# Side-chain recognition at a helical surface of a GYD domain protein

A binder that covers nonpolar side chains must also accommodate the polar groups beside them, which give up water only at a cost. The target here, a bacterial GYD domain-containing protein, posed this problem on a largely helical surface where alanine, isoleucine and leucine lay among glutamine, serine, threonine, lysine and arginine.

Target sequence: MTTFFMFGKYSQEALKKISADRTRKAVHQIQKLGGTVKSVYALLGENDLVFIVNLPSAAQATIASIALARLTGISFKTSTAIPVNEFDTLMKKYA

Starting sequence of the 93-residue minibinder: SIEVPKKAIEQYIAKLKKGELDDEDLLDLIIAMGDHFEAAKGMKDDPGAQAKGYAILMNFAAEIASLFRKKGLQSMLKDLQRAVKVMKELINQ

Predicted structure:
């Protein structure tokens, strides 16, 4: 399991079809892909929302981005993430 | 188990050849390919079975891509190619 931050922006199509059910459908799709949704935030700024998810691999994260875009009309850009303490530990071997 | 996603992919390919898949079914086909990938990746204790699982998936991908191209499903073809590229990168790591 790896953590992914899925940053979303509304497309023109998504703006025309705003629905209260989109978050529920997105959570269900992540679960179908063998993952879990840790958190969802509405964002102020360049991106409109973020899904913080656990998924088995980058392949499933790519499929999640495809599935969610088709279901919601939201364009996702996805980053793998690790806890900052794990990142610090990895970097210590060259300190 | 790899047999569940493998059988699902075979059934979707058969329906795709007949022109019987709707947009939800096309997405479920790509999801089933992801499930097949994860099942093959999970066969770490049997490298021969893992390699066969990956080879079967790549053969499915080639057949599905050909059918999408033939049927003019350009948006789905792009989505398929993006997913397959990530899978290939992970296989080669």
């Amino acid at each position: 399991m790896t953590t992914f931050f899925m940053f979303g922006k509304y497309s023109q199509e998504a703006l025309k079809k705003i629905s209260a059910d989109r978050t529920r459908k997105a959570v269900h799709q992540i679960q179908k892909l063998g993952g879990t949704v840790k958190s969802v935030y509405a964002l102020l700024g360049e991106n409109d929302l973020v899904f913080i998810v656990n998924l088995p691999s980058a392949a499933q994260a790519t499929i999640a981005s495809i599935a969610l875009a088709r279901l919601t009309g939201i364009s996702f850009k996805t980053s793998t993430a690790i806890p900052v303490n794990e990142f610090d530990t990895l970097m210590k071997k060259y300190a | 188990s790899i047999e569940v996603p493998k059988k699902a992919i075979e059934q979707y390919i058969a329906k795709l050849k007949k022109g019987e898949l709707d947009d939800e079914d096309l997405l479920d086909l790509i999801i089933a390919m992801g499930d097949h990938f994860e099942a093959a990746k999970g066969m770490k204790d049997d490298p021969g079975a893992q390699a066969k699982g990956y080879a079967i998936l790549m053969n499915f991908a080639a057949e599905i891509a050909s059918l999408f191209r033939k049927k003019g499903l350009q948006s789905m073809l792009k989505d398929l190619q993006r997913a397959v590229k990530v899978m290939k990168e992970l296989i080669n790591q």

The binder met the target with helices 2 and 4. On helix 2, L27, I30, I31 and F37 rested against target A67, I63, L33 and A59, respectively, and on helix 4, V86 and L90 gathered around target A59. Salt bridges joined binder D28 to target K32 and binder D79 to target R70.

All structures and binding outcomes described here were computed rather than measured. Each variant was made from the best design so far and compared with it.

## 1. E38Q/V86H

With E38Q/V86H in place, predicted binding fell sharply, and the starting design was kept. Binder E38 had lain against target P56 and Q60 and hydrogen-bonded to S57, while binder V86 had fitted against target A58, A59 and T62. The variant could not be placed reliably on the target. A larger, more polar histidine may have suited the valine's niche poorly, but its effect could not be separated from the loss of the glutamate's charge.

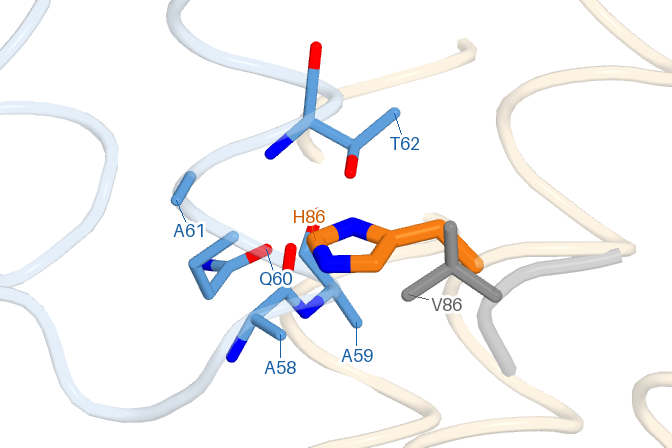
V86H laid onto the earlier design's pose near target A58, A59 and T62, with the old side chain gray, the new one orange and target residues blue. These views use one predicted model apiece and draw its polar contacts as dashes; some don't hold up in repeat predictions, and the text doesn't count them.

## 2. L27F/A83M

Predicted affinity after L27F/A83M was greatly reduced, and neither mutation was retained. On binder helix 2, L27 had contacted target A67; on helix 4, A83 had only grazed target T62, I63 and I66. Both replacements kept nonpolar character while adding bulk, so crowding was plausible, although no dependable model of the complex emerged to show where.

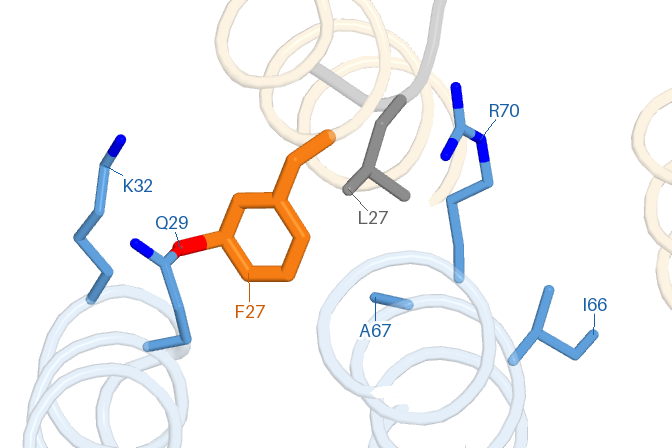
L27F beside target Q29, K32, I66, A67 and R70.

## 3. R82S

Against the starting design, R82S was predicted to bind far more weakly and was set aside. Binder R82, on helix 4, had made only glancing contact with target T62, S65 and I66, and the serine variant had no well-defined binding geometry. The mutation removed a long, positively charged side chain, but such light contacts did not explain so large a loss.

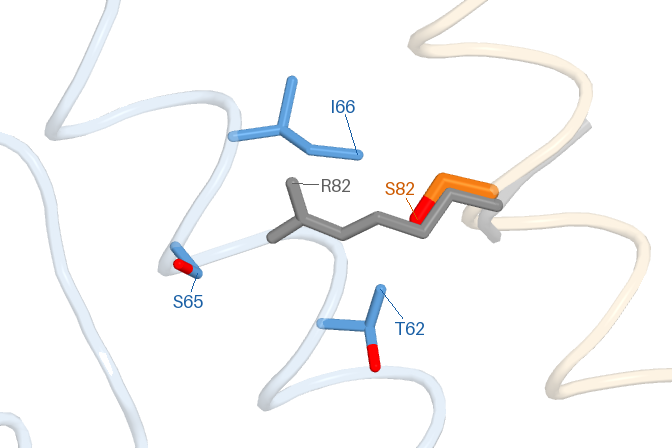
R82S near target T62, S65 and I66.

## 4. S75Y

With S75Y in place, computed binding stayed about level, and serine was kept. S75, on binder helix 4, had hydrogen-bonded to target R70 through both backbone and side chain, whereas tyrosine merely brushed the arginine. These bonds apparently contributed little net stability, as can happen when water offers equally good partners.

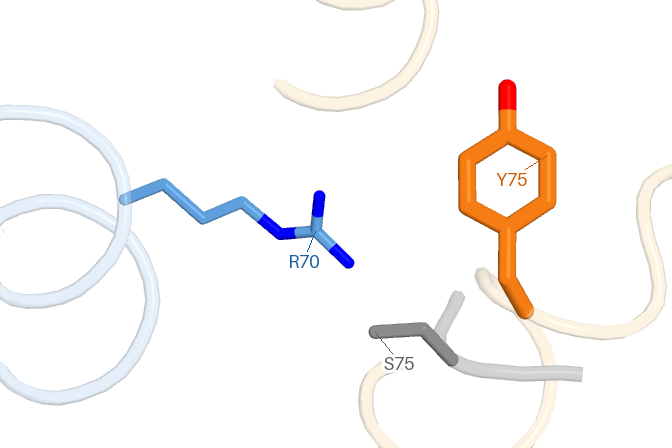
S75Y next to target R70.

## 5. I30L

Modelled affinity after I30L improved, making this variant the best design so far. I30, on binder helix 2, had pressed against target I63, while leucine touched I63 and I66 only lightly. Elsewhere, binder L26 gained contact with target R70 and binder I31 with target K32, as binder M76 lost its packing against R70. Moving the side-chain branch outward may have let neighboring residues settle more favorably, and leucine's greater preference for helices could also have helped.

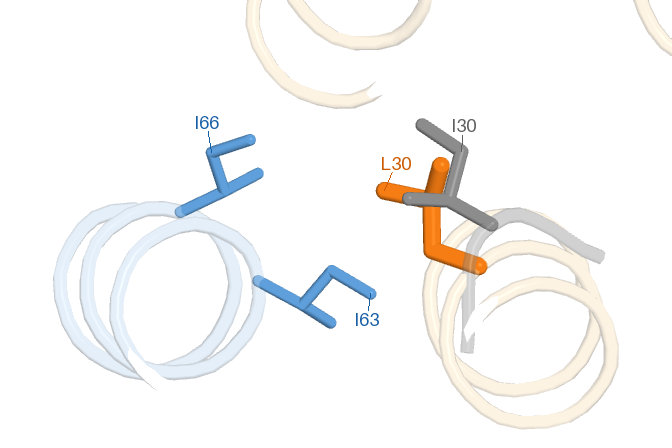
I30L with target I63 and I66.

## 6. G34N/M76S

Compared with the I30L design, G34N/M76S was predicted to be weaker and was dropped. Binder G34, on helix 2, had scarcely met target Q60 and I63; asparagine lay against both and hydrogen-bonded to Q60. On helix 4, residue 76 remained at the fringe of target R70. Despite further gains nearby, binder L27, F37 and E38 lost their packing against target R70, A59 and P56, respectively. Filling the space above the glycine may have displaced helix 2, though M76S could have contributed.

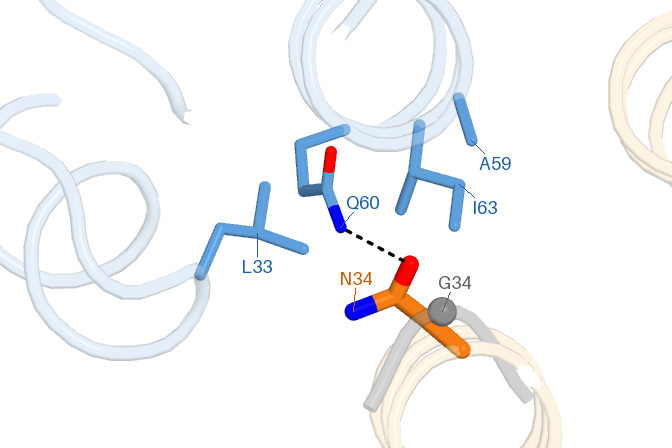
G34N among target L33, A59, Q60 and I63.

## 7. D23G

With D23G in place, predicted binding held roughly steady, and the mutation was not adopted. D23, on binder helix 2, had formed a salt bridge with target R70. Glycine made no persistent contact, while binder L30 gained packing against target I66. The ion pair seemed dispensable, perhaps because binder D79 also supplied the arginine with a countercharge.

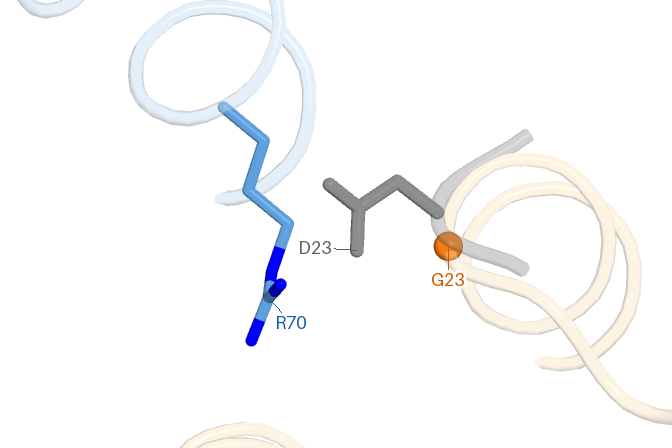
D23G beside target R70.

## 8. I31A/F37K

Computed affinity after I31A/F37K dropped steeply, and the I30L design stood. Both positions lay on binder helix 2, where I31 had covered target K32 and L33, and F37 had covered target A59. No trustworthy arrangement of the new complex was obtained. Alanine offered less nonpolar surface, and lysine introduced a charge where a ring had met a methyl group; either could have accounted for the decline.

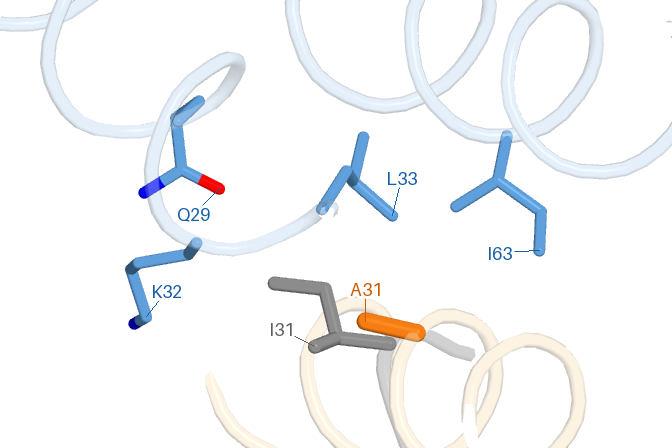
I31A laid onto the earlier design's pose, with target Q29, K32, L33 and I63.

## 9. L27Q

Relative to the best design so far, L27Q was much weaker in the prediction and was discarded. Binder L27, on helix 2, had nestled against target A67, R70 and L71, and the variant's position on the target was uncertain. Glutamine is comparable to leucine in size but ends in an amide that is costly to bury without partners. The result suggested that this patch called for a hydrocarbon side chain.

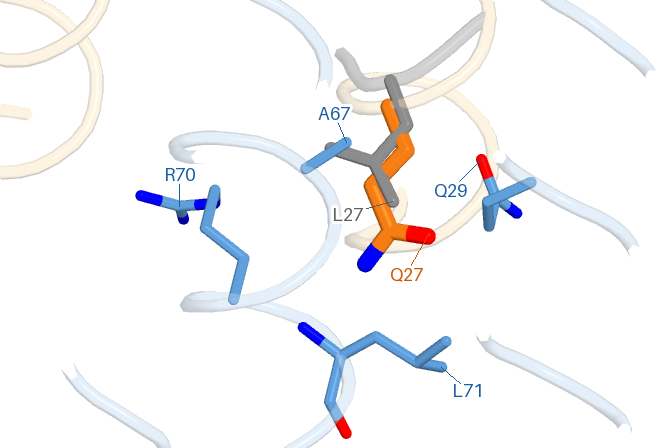
L27Q near target Q29, A67, R70 and L71.

## 10. A49K

With A49K in place, modelled binding was essentially level, and alanine remained. Position 49 lay on binder helix 3, and neither residue made lasting contact with the target. The added charge was presumably accommodated in solvent.

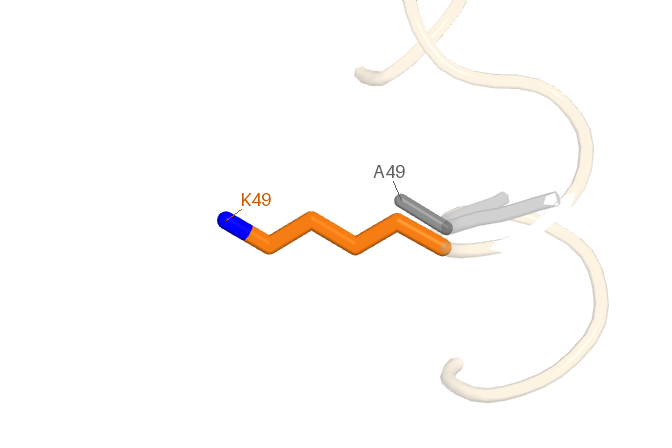
A49K, with no target residue close enough to be drawn.

## 11. D35L/A83L

Predicted affinity after D35L/A83L was about unchanged, so the pair was not carried forward. On binder helix 2, D35 had skimmed target K32 and Q60, and leucine skimmed only Q60. On helix 4, L83 reached beyond alanine to lie against target A59, T62 and I63. Binder L30 and R82 also gained packing, but binder L27 lost its contact with target R70. The new contacts brought no net benefit, possibly because the mutations offset each other.

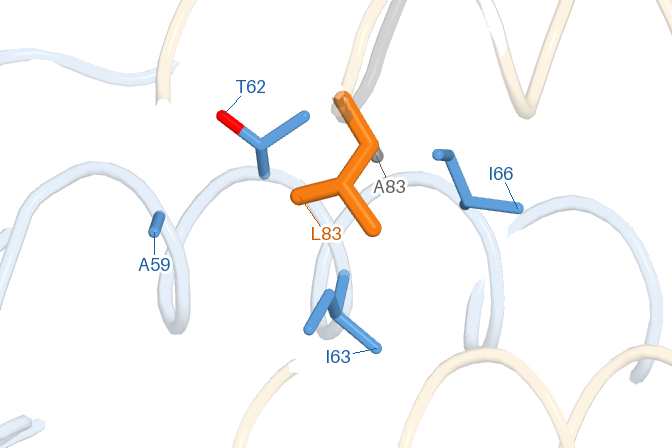
A83L with target A59, T62, I63 and I66.

## 12. A83V

Against the I30L design, A83V was predicted to bind more strongly and became the best design so far. Where alanine on binder helix 4 had hardly reached the target, valine settled onto target I63. Binder R82 and M87 gained contact with target T62 and A59, respectively, although the backbone hydrogen bond between binder S75 and target R70 was lost. A modest enlargement probably filled a small gap. Methionine and leucine had been tried only alongside other mutations, leaving the size limit uncertain.

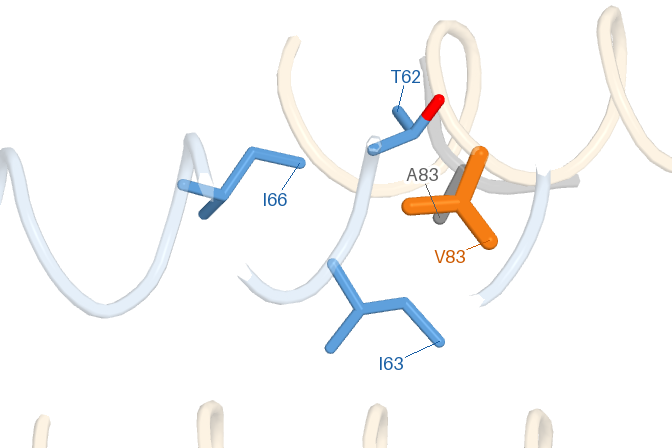
A83V facing target T62, I63 and I66.

## 13. F37N/L90Y

With F37N/L90Y in place, computed binding fell, and both mutations were left behind. Binder F37 on helix 2 and L90 on helix 4 had both rested on target A59. Asparagine made only marginal contact there, and tyrosine lay against target A58 instead. Binder M87 also lost its packing on A59, as did binder E38 on target P56. Uncovering A59 was a likely cause, though neither mutation could be singled out.

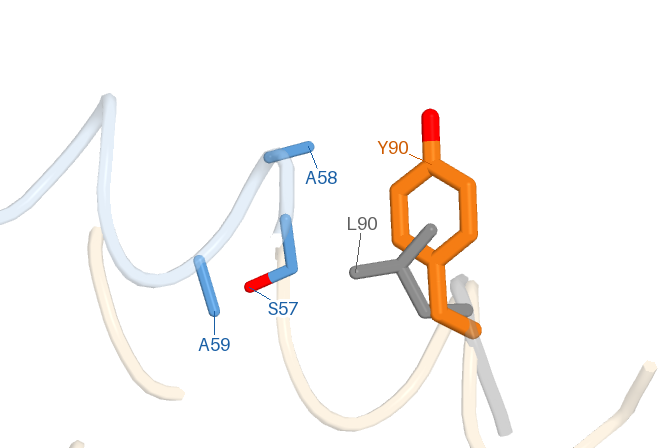
L90Y beside target S57, A58 and A59.

## 14. L26F/L27I

Modelled affinity after L26F/L27I improved, and both mutations joined I30L and A83V. On binder helix 2, F26 lay against target R70 as leucine had, while I27 preserved contact with target A67 and L71 and added R70. Binder S75 recovered its backbone hydrogen bond to that arginine, whereas binder R82 lost packing on target T62 and a hydrogen bond to S65. An aromatic ring can interact favorably with arginine, and isoleucine kept position 27 aliphatic, so either or both may have improved the fit around R70.

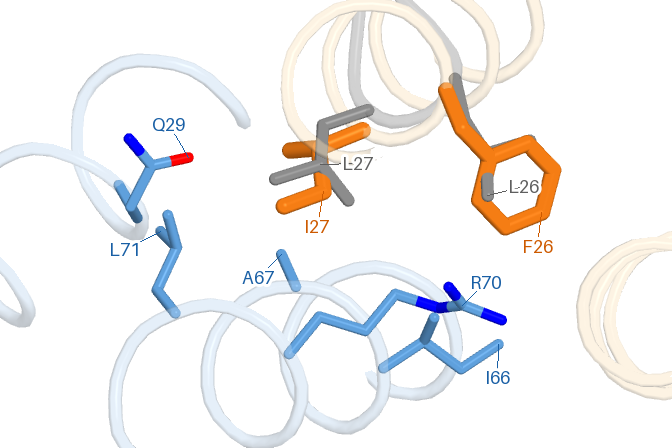
L26F and L27I with target Q29, I66, A67, R70 and L71.

## 15. F37Y

Compared with this new best design, F37Y was roughly equivalent in predicted binding, and phenylalanine stayed. Either ring on binder helix 2 covered target A59, and the variant added contacts from binder R82 to target T62 and from binder L90 to target A58. The shared ring appeared to be what mattered, with the hydroxyl simply tolerated.

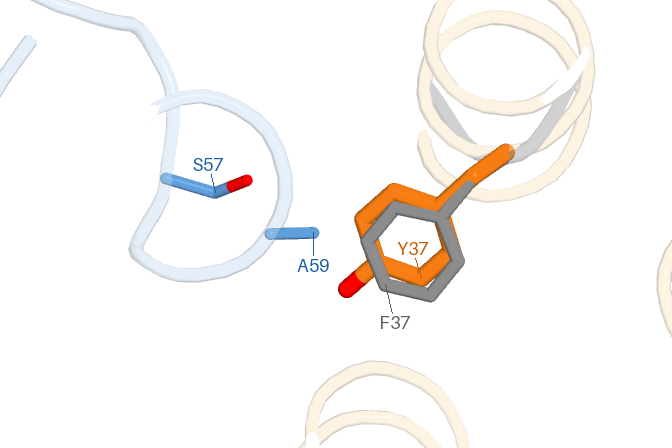
F37Y near target S57 and A59.

## 16. E38Y

With E38Y in place, expected binding remained about level, and glutamate was retained. Tyrosine at this helix 2 position of the binder kept contact with target P56 but gave up the packing on Q60 and the hydrogen bond to S57. A new backbone hydrogen bond between binder G34 and target Q60, together with the ring's contact with proline, may have compensated.

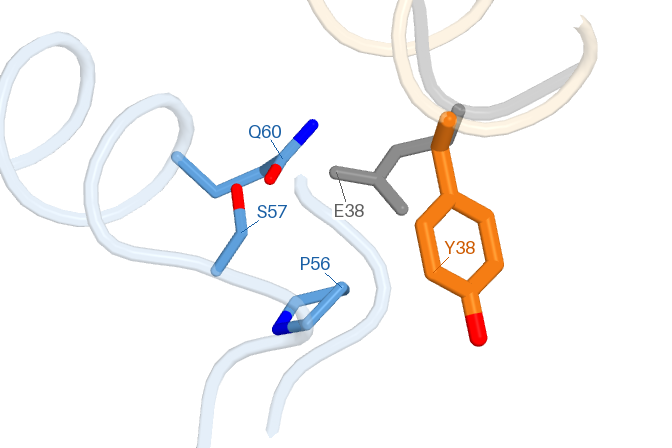
E38Y alongside target P56, S57 and Q60.

## 17. D79F

Predicted affinity after D79F was severely reduced, and the mutation was rejected. D79, on binder helix 4, had lain against target I66 while forming a salt bridge with R70. The variant yielded no credible docked structure. Phenylalanine removed the countercharge and demanded more room, and either effect might have disrupted this part of the interface.

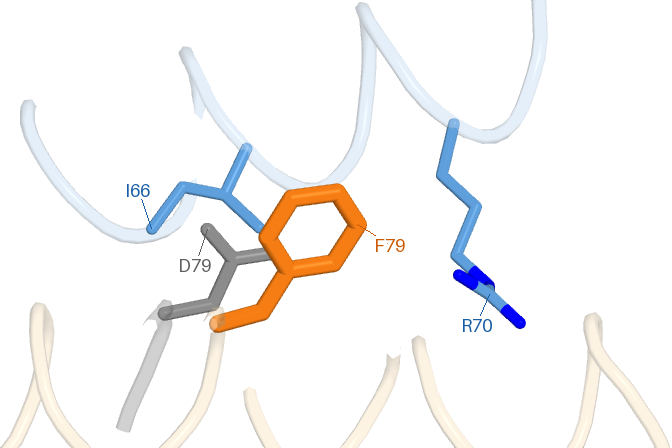
D79F next to target I66 and R70.

## 18. G34L

Against the best design so far, G34L was computed to be weaker, so glycine stayed. Leucine on binder helix 2 made close contact with target Q60 and I63, and binder D23 and R82 gained packing. However, binder I27, F37 and E38 lost theirs against target R70, A59 and P56, respectively. The same positions had suffered with G34N/M76S, supporting the inference that glycine let the helix approach closely along its length.

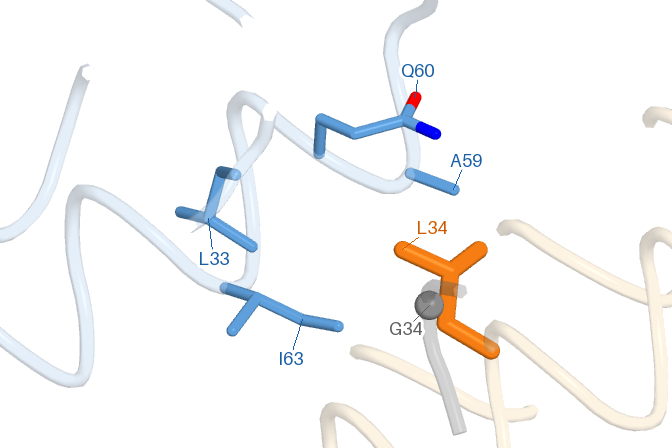
G34L among target L33, A59, Q60 and I63.

## 19. D35N

With D35N in place, predicted binding rose, and the mutation was kept. Aspartate on binder helix 2 had only lightly touched target K32 and Q60. Asparagine hydrogen-bonded to Q60 and to the backbone of K32, although binder L30 and M87 lost packing against target I63 and A59, respectively. Unlike aspartate or the leucine tried earlier, asparagine can donate side-chain hydrogen bonds, which probably explained its advantage.

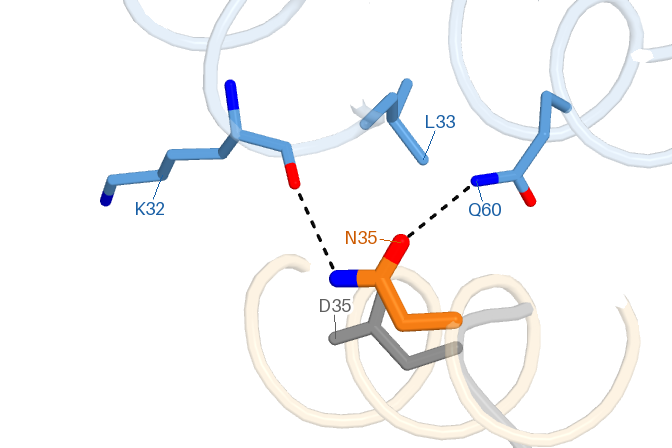
D35N with target K32, L33 and Q60.

## The resulting design

The best design overall carried L26F/L27I/I30L/D35N/A83V. It was predicted to bind far better than the starting design, and its interface was modelled with confidence.

Final sequence: SIEVPKKAIEQYIAKLKKGELDDEDFIDLLIAMGNHFEAAKGMKDDPGAQAKGYAILMNFAAEIASLFRKKGLQSMLKDLQRVVKVMKELINQ

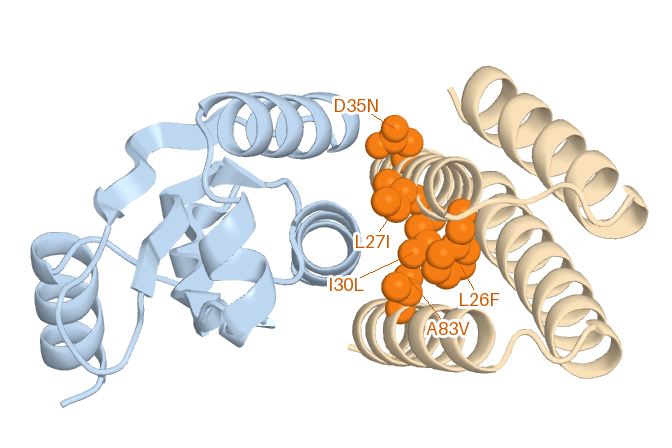
The whole final complex, with the target pale blue, the binder pale orange and side chains that differ from the start as orange spheres.

## What the target asked of a binder

The predictions favored aliphatic side chains over the target's nonpolar center: binder I27 on target A67, L30 on I66, I31 on L33 and V83 on I63. Target A59 was best kept covered by binder V86, L90 and an aromatic residue at position 37. Among the polar contacts, the models favored binder D79 paired with target R70, and a neutral amide at binder position 35 for target Q60 and the K32 backbone. Binder F26, favored together with I27, also flanked R70. The salt bridge from binder D28 to target K32 was present in the final design, but its importance was untested.

Binder positions 23, 38, 49 and 75 each tolerated a substitution. The predictions argued against glutamine at 27, a bulky replacement for glycine at 34, phenylalanine at 79 and, for reasons the contacts left unclear, serine at 82. Overall, they favored small adjustments of shape and hydrogen bonding that left both binder helices seated on the target.